A nanobody against a HicA family toxin

The target was a HicA family toxin from a type II toxin-antitoxin system of Acidobacteriota.

Target sequence: MSQWPATKARLVKKALFSIGWKKLRQEGTSHMILQHPKHGLYVWAFHDSVEIGPRMMKRIADKTGLTPEDL

Starting nanobody: DVQLVESGGGLVQPGGSLRLSCAASESTIKFDDMAWYRQGPGEQRELVAVIAEHGYPFYADSVKGRFTISRDNAKNMVYLLMSNLRPEDTAVYYCNRLTNGPWGQGTQVTVSS

The two are predicted to dock like this:
């Protein structure tokens, strides 16, 4: 798995929740701190309509445990 | 392996101010969200503030308006400016990434009259 598809932020956020991430803190409509019992904390700062490119998808995956199959 | 060293703690009167510093051993922290945590006597470690990679700050409700988190990526430093300190802010303060460890020794802040 060397590349990630460009993906809407809303879908990525849903996938993160599906693998066990939960909202710890919300600031406005697009800024959250997410929590996972295994992976720790992650700052989510994407508006739902934003399309996240492949390089940023890889960075998100590296920090969160997300895999392409989770999308 | 990144090492993080906290400093700047001390004894201060209620209403006083302190600036905590977090020195990183490597420049790669500029790609990470960084945070201050604290642990009071007999309590669990709690998140105090986050400074995102791009500079957006988050604060626990108990410290909003009193604390300011910042970073200086050129110096590999993260700071926590604490103002209007209260006895409830007494804790060991830790700097870290948003992972579950490892933790440094922290820096003690004691707010007492």
């Amino acid at each position: 798995m060397s590349q990630w598809p460009a993906t809407k932020a809303r879908l990525v956020k849903k996938a993160l929740f599906s693998i066990g991430w939960k909202k710890l803190r919300q600031e406005g409509t697009s800024h959250m701190i997410l929590q996972h019992p295994k992976h720790g904390l992650y700052v989510w700062a994407f508006h739902d309509s934003v399309e996240i490119g492949p390089r940023m998808m890889k960075r998100i995956a590296d920090k969160t445990g997300l895999t392409p199959e989770d999308l | 392996d990144v090492q993080l060293v906290e400093s700047g703690g001390g004894l201060v009167q209620p209403g006083g101010s302190l600036r905590l510093s977090c020195a990183a051993s490597e420049s790669t922290i500029k790609f990470d969200d960084m945070a201050w945590y604290r642990q009071g006597p007999g309590e669990q470690r709690e998140l105090v503030a986050v400074i995102a990679e791009h500079g957006y700050p988050f604060y626990a409700d108990s410290v909003k308006g009193r604390f300011t988190i910042s970073r200086d990526n050129a110096k590999n430093m993260v700071y926590l400016l604490m103002s209007n300190l209260r006895p409830e802010d007494t804790a060991v303060y830790y700097c870290n990434r948003l992972t579950n460890g490892p933790w440094g020794q922290g820096t003690q802040v004691t707010v007492s009259s």

Residues are numbered sequentially along each chain, without antibody conventions. The site on the toxin comprised strand residues Leu24, Arg25, Glu27, His31, Met32, Ile33, Leu41, Tyr42 and Val43, loop residues Trp21, His39 and Gly40, and helical Arg59 and Lys63. All structures and outcomes here were computed, and none was measured at the bench. Each mutant was made from, and compared with, the best design so far, called the template.

1. After changing histidine 54 to aspartate in CDR2, predicted binding improved. The histidine had only grazed target His31 and Ala45, whereas the aspartate hydrogen-bonded to target His31. A short acceptor probably suited that imidazole better. This mutant became the template.

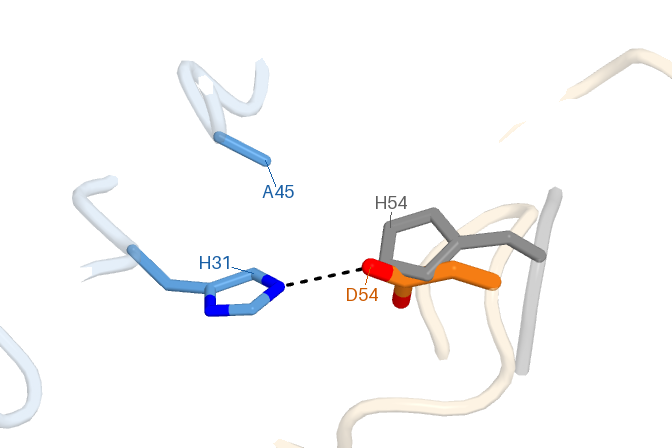
Histidine 54 (gray) to aspartate (orange), with target His31 and Ala45 in blue. These views use one predicted model apiece and draw its polar contacts as dashes; a bond that most other predictions lack is treated as absent in the text.

2. The predicted effect of changing valine 50 to isoleucine and phenylalanine 58 to glutamine, both in CDR2, was weaker binding. Val50 had rested on target Ile33, and Phe58 had covered target Glu27, His31, Met32, Ile33 and Val43. The mutant could not be placed reliably. Losing the ring was a plausible cause, but the changes were not separated, and neither was kept.

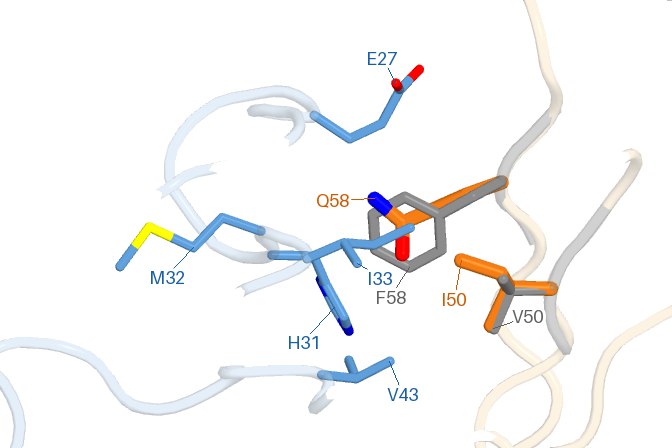
Valine 50 to isoleucine and phenylalanine 58 to glutamine, overlaid on the template's pose, with target Glu27, His31, Met32, Ile33 and Val43.

3. With tyrosine 56 changed to glutamine in CDR2, expected binding fell sharply. The tyrosine had lain against target Glu27 and His31, and without it no dependable pose emerged. A flexible amide presumably could not replace that flat surface. Tyr56 stayed.

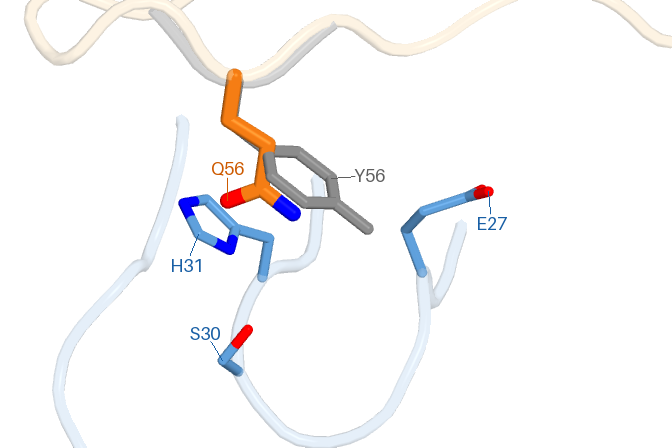
Tyrosine 56 to glutamine, overlaid on the template's pose, with target Glu27, Ser30 and His31.

4. The asparagine 100 to glycine mutant, in CDR3, was predicted to keep about the template's affinity. It lost a hydrogen bond to the backbone of target Lys38, along with the Leu47 contact and Leu98 backbone bond to target Leu41. Binder Thr99 gained a contact with target Lys63, perhaps compensating. The template stood.

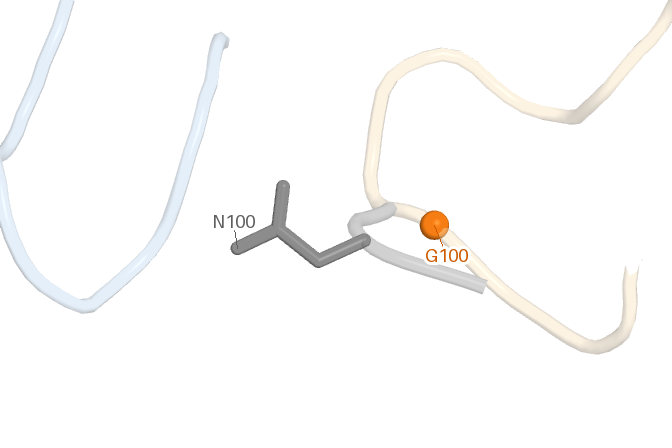
Asparagine 100 to glycine, with the old binder overlaid on the new pose and no target residue near enough to draw.

5. For aspartate 33 to valine in CDR1, the prediction was little change. The aspartate had touched target Val43, and the valine also reached target Leu41 and Tyr42. Gains elsewhere included a salt bridge from binder Glu53 to target Lys63, while losses included the Asp54 bond to target His31. These shifts apparently cancelled, and Asp33 was retained.

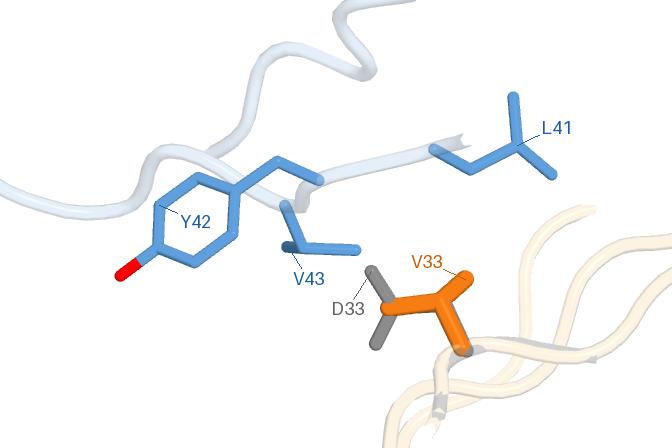
Aspartate 33 to valine, with the old binder overlaid on the new pose, beside target Leu41, Tyr42 and Val43.

6. In the model, changing tyrosine 59 to tryptophan in CDR2 left binding essentially unaffected. The tyrosine had barely reached target Arg25, and the tryptophan made a backbone hydrogen bond to it. Such a bond needs no particular ring, which may explain why the change earned no place in the template.

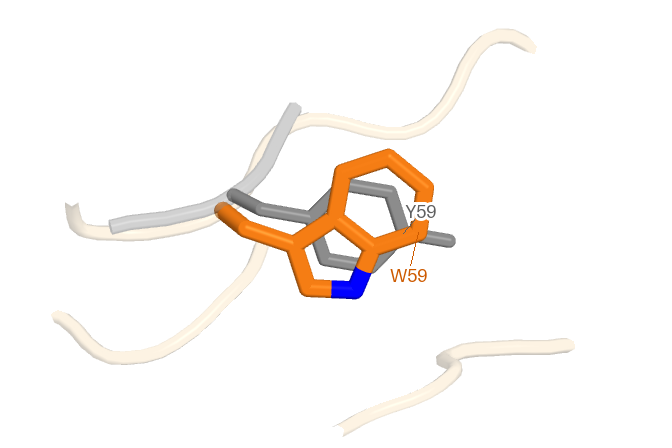
Tyrosine 59 to tryptophan, with no target residue near enough to draw.

7. Predicted binding after changing asparagine 100 to threonine was about the same. The bond to the backbone of target Lys38 gave way to glancing contacts with target Lys38, His39 and Gly40. As with glycine, that bond seemed dispensable. The template was unchanged.

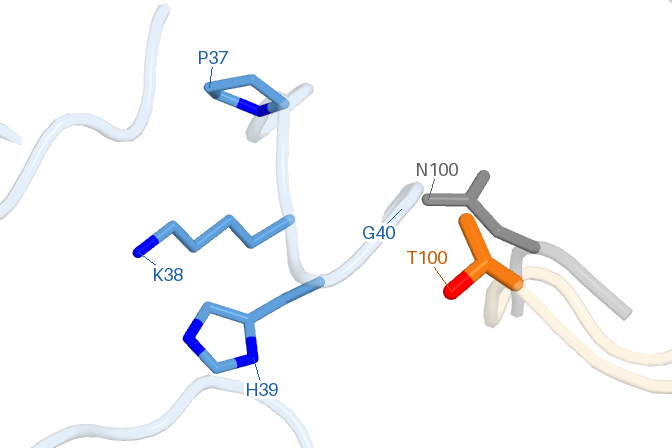
Asparagine 100 to threonine, beside target Pro37, Lys38, His39 and Gly40.

8. The effect of phenylalanine 58 to lysine was a large drop in predicted binding. No credible pose remained once the ring spanning the target's strands was gone. A charged, flexible chain probably fitted poorly over target Ile33 and Val43, even with target Glu27 nearby. The change was discarded.

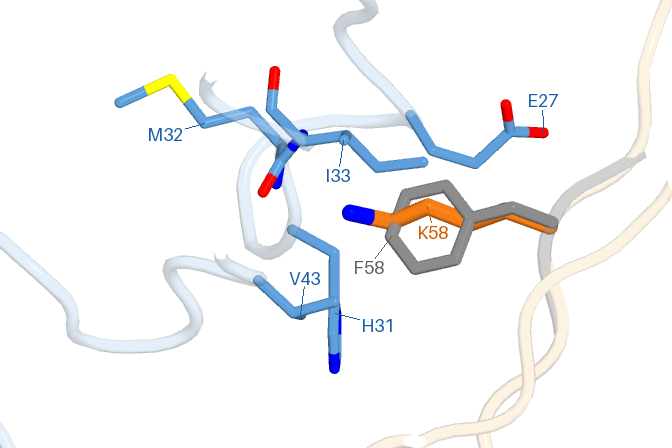
Phenylalanine 58 to lysine, overlaid on the template's pose, with target Glu27, His31, Met32, Ile33 and Val43.

9. With aspartate 32 changed to glutamate in CDR1, expected binding was maintained. Both acids formed a salt bridge with target Lys63, whose flexibility presumably accommodated either length. Asp32 stayed.

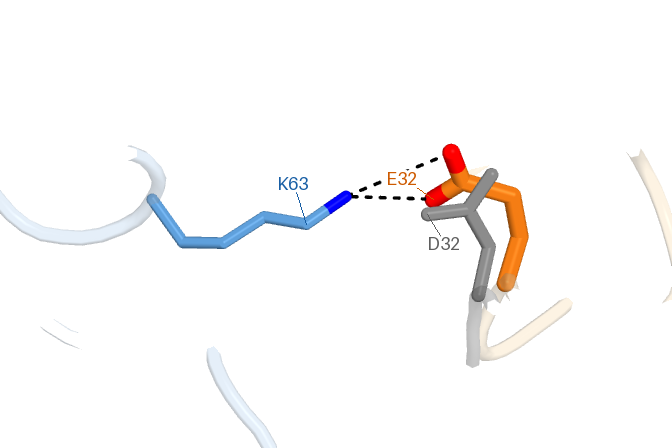
Aspartate 32 to glutamate, beside target Lys63.

10. The tyrosine 56 to glycine mutant was predicted to lose affinity and was dropped. Removing the ring from target Glu27 and His31 again left the pose uncertain, supporting a need for aromatic packing. The contacts did not explain why glycine cost less than glutamine.

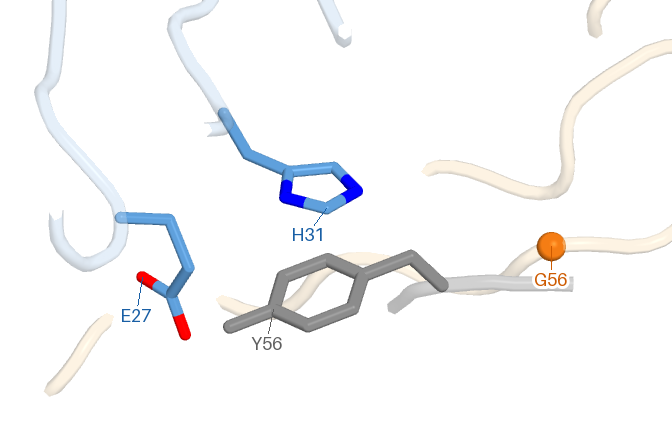
Tyrosine 56 to glycine, beside target Glu27 and His31.

11. For phenylalanine 31 to tyrosine in CDR1 with glutamate 53 to aspartate in CDR2, the prediction was roughly unchanged binding. Phe31 had made a backbone hydrogen bond to target Arg59, whereas Tyr31 packed against that arginine and made a backbone bond to target Lys63. The shorter Asp53 lost the salt bridge to target Arg59. A gain may have offset a loss, and the pair was not adopted.

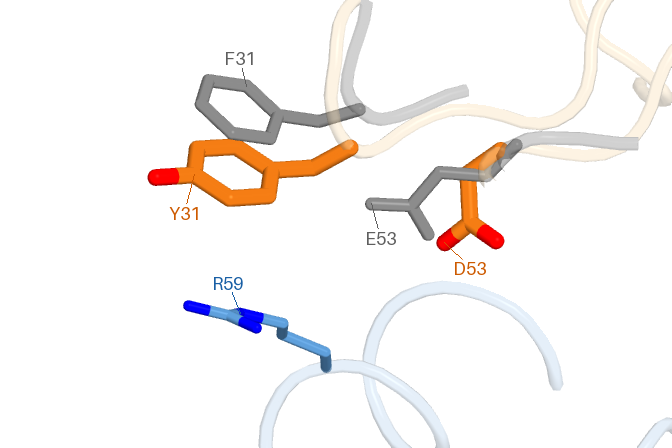
Phenylalanine 31 to tyrosine and glutamate 53 to aspartate, beside target Arg59.

12. In the model, phenylalanine 31 to tyrosine together with glycine 101 to serine in CDR3 increased binding. Tyr31 repeated its contacts with target Arg59 and Lys63, this time with binder Glu53 retained, and binder Thr99 met target Lys63. Neither glycine nor serine at 101 touched the target consistently. Serine might have influenced the loop, so neither change could be credited alone. Both entered the template.

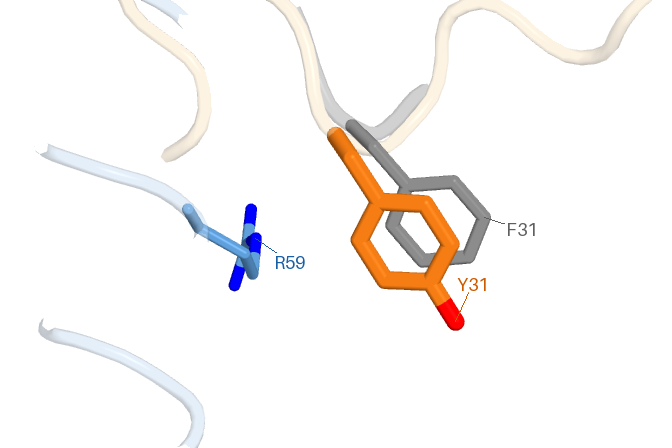
Phenylalanine 31 to tyrosine, beside target Arg59.

13. Predicted binding after changing aspartate 33 to methionine was much weaker. In this template the aspartate had packed against target Val43 and hydrogen-bonded to its backbone, but the mutant had no reliable pose. Since valine had been tolerated earlier, length seemed a likelier problem than lost charge. Asp33 remained.

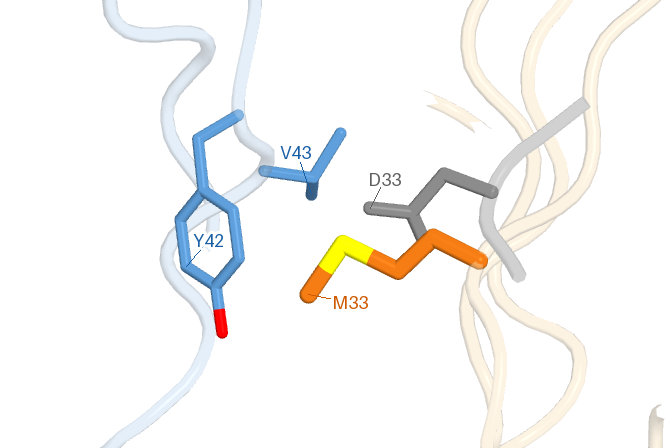
Aspartate 33 to methionine, beside target Tyr42 and Val43.

14. The predicted effect of tyrosine 59 to isoleucine was neutral. The backbone bond to target Arg25 persisted, and binder Asp54 added packing against target His31. As with tryptophan, the side chain seemed to matter little, and the template stood.

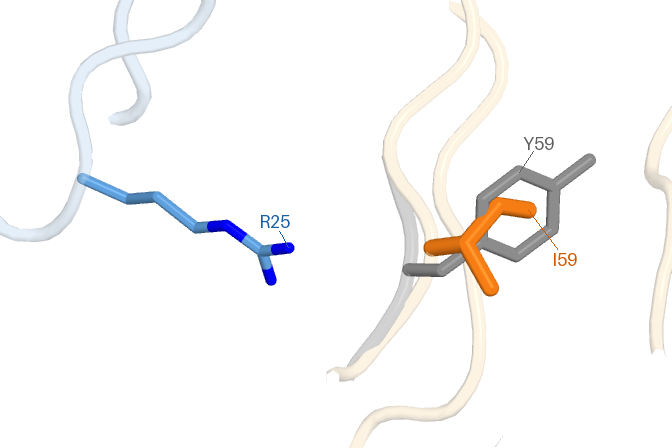
Tyrosine 59 to isoleucine, beside target Arg25.

15. With phenylalanine 58 changed to asparagine, expected binding was reduced. The asparagine hydrogen-bonded to target Arg25 and still touched target Glu27 and Ile33, but no longer reached target His31 or Val43. Binder Lys64 gained a salt bridge to target Glu27, while binder Asp32 lost its own to target Lys63. New polar contacts apparently could not replace the ring's coverage, so Phe58 stayed.

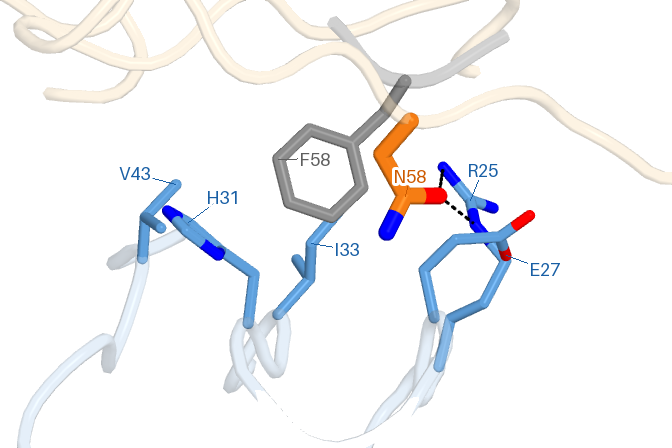
Phenylalanine 58 to asparagine, beside target Arg25, Glu27, His31, Ile33 and Val43.

16. The threonine 99 to proline mutant, in CDR3, was predicted to gain substantial affinity. Threonine had touched target Lys63. Proline kept that contact, added target Gly40 and formed a main-chain hydrogen bond with target Leu41, necessarily through its own carbonyl. Binder Val50 also regained target Ile33. The ring probably held the loop in a shape suited to the strand edge. This became the template.

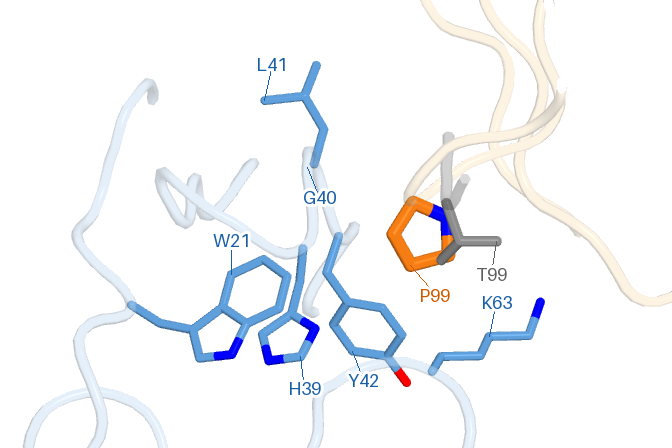
Threonine 99 to proline, beside target Trp21, His39, Gly40, Leu41, Tyr42 and Lys63.

17. In the model, aspartate 54 to methionine decreased binding. The hydrogen bond to target His31 vanished, and the methionine found no stable partner. Binder Phe58 also lost target Met32, although binder Tyr37 reached target Leu41. As in the first mutant, a short acceptor seemed preferable, and Asp54 was kept.

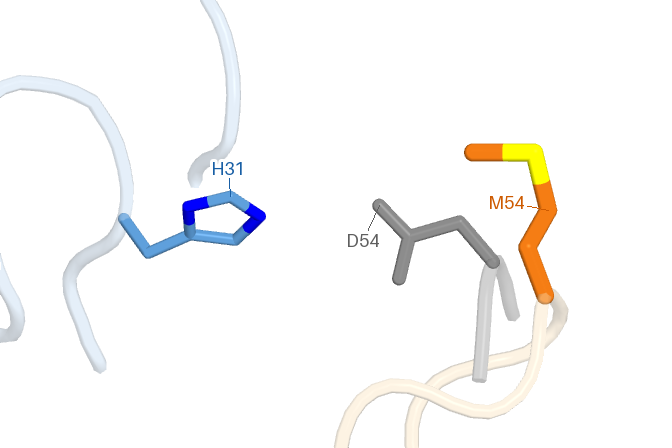
Aspartate 54 to methionine, beside target His31.

The best design was mutant 16, carrying Tyr31, Asp54, Pro99 and Ser101. Its predicted binding was far better than the starting nanobody's, with moderate confidence in the modelled interface.

Final sequence: DVQLVESGGGLVQPGGSLRLSCAASESTIKYDDMAWYRQGPGEQRELVAVIAEDGYPFYADSVKGRFTISRDNAKNMVYLLMSNLRPEDTAVYYCNRLPNSPWGQGTQVTVSS

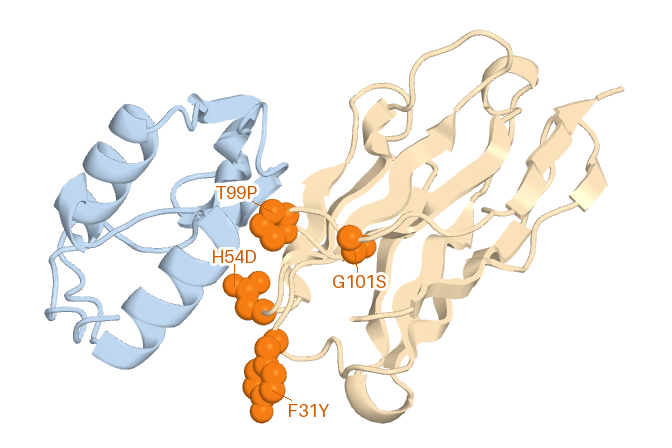
The final complex, with the target pale blue, the binder pale orange and side chains that differ from the start as orange spheres.

For this target, the predictions favored aromatic rings at binder positions 56 and 58, covering target Glu27 and His31 and, from 58, Met32, Ile33 and Val43. They also favored a short acceptor at 54 for target His31, and proline at 99 beside target Gly40 and Leu41. Acids at binder 32 and 53 paired with target Lys63 and Arg59, while binder Leu47 and Leu98 packed against target Leu41. Tyr31 and Ser101 were supported only as a pair, and positions 59 and 100 tolerated the substitutions tried. The predictions argued against long side chains at 33, methionine at 54, and trading either ring at 56 or 58 for a small, polar or charged residue.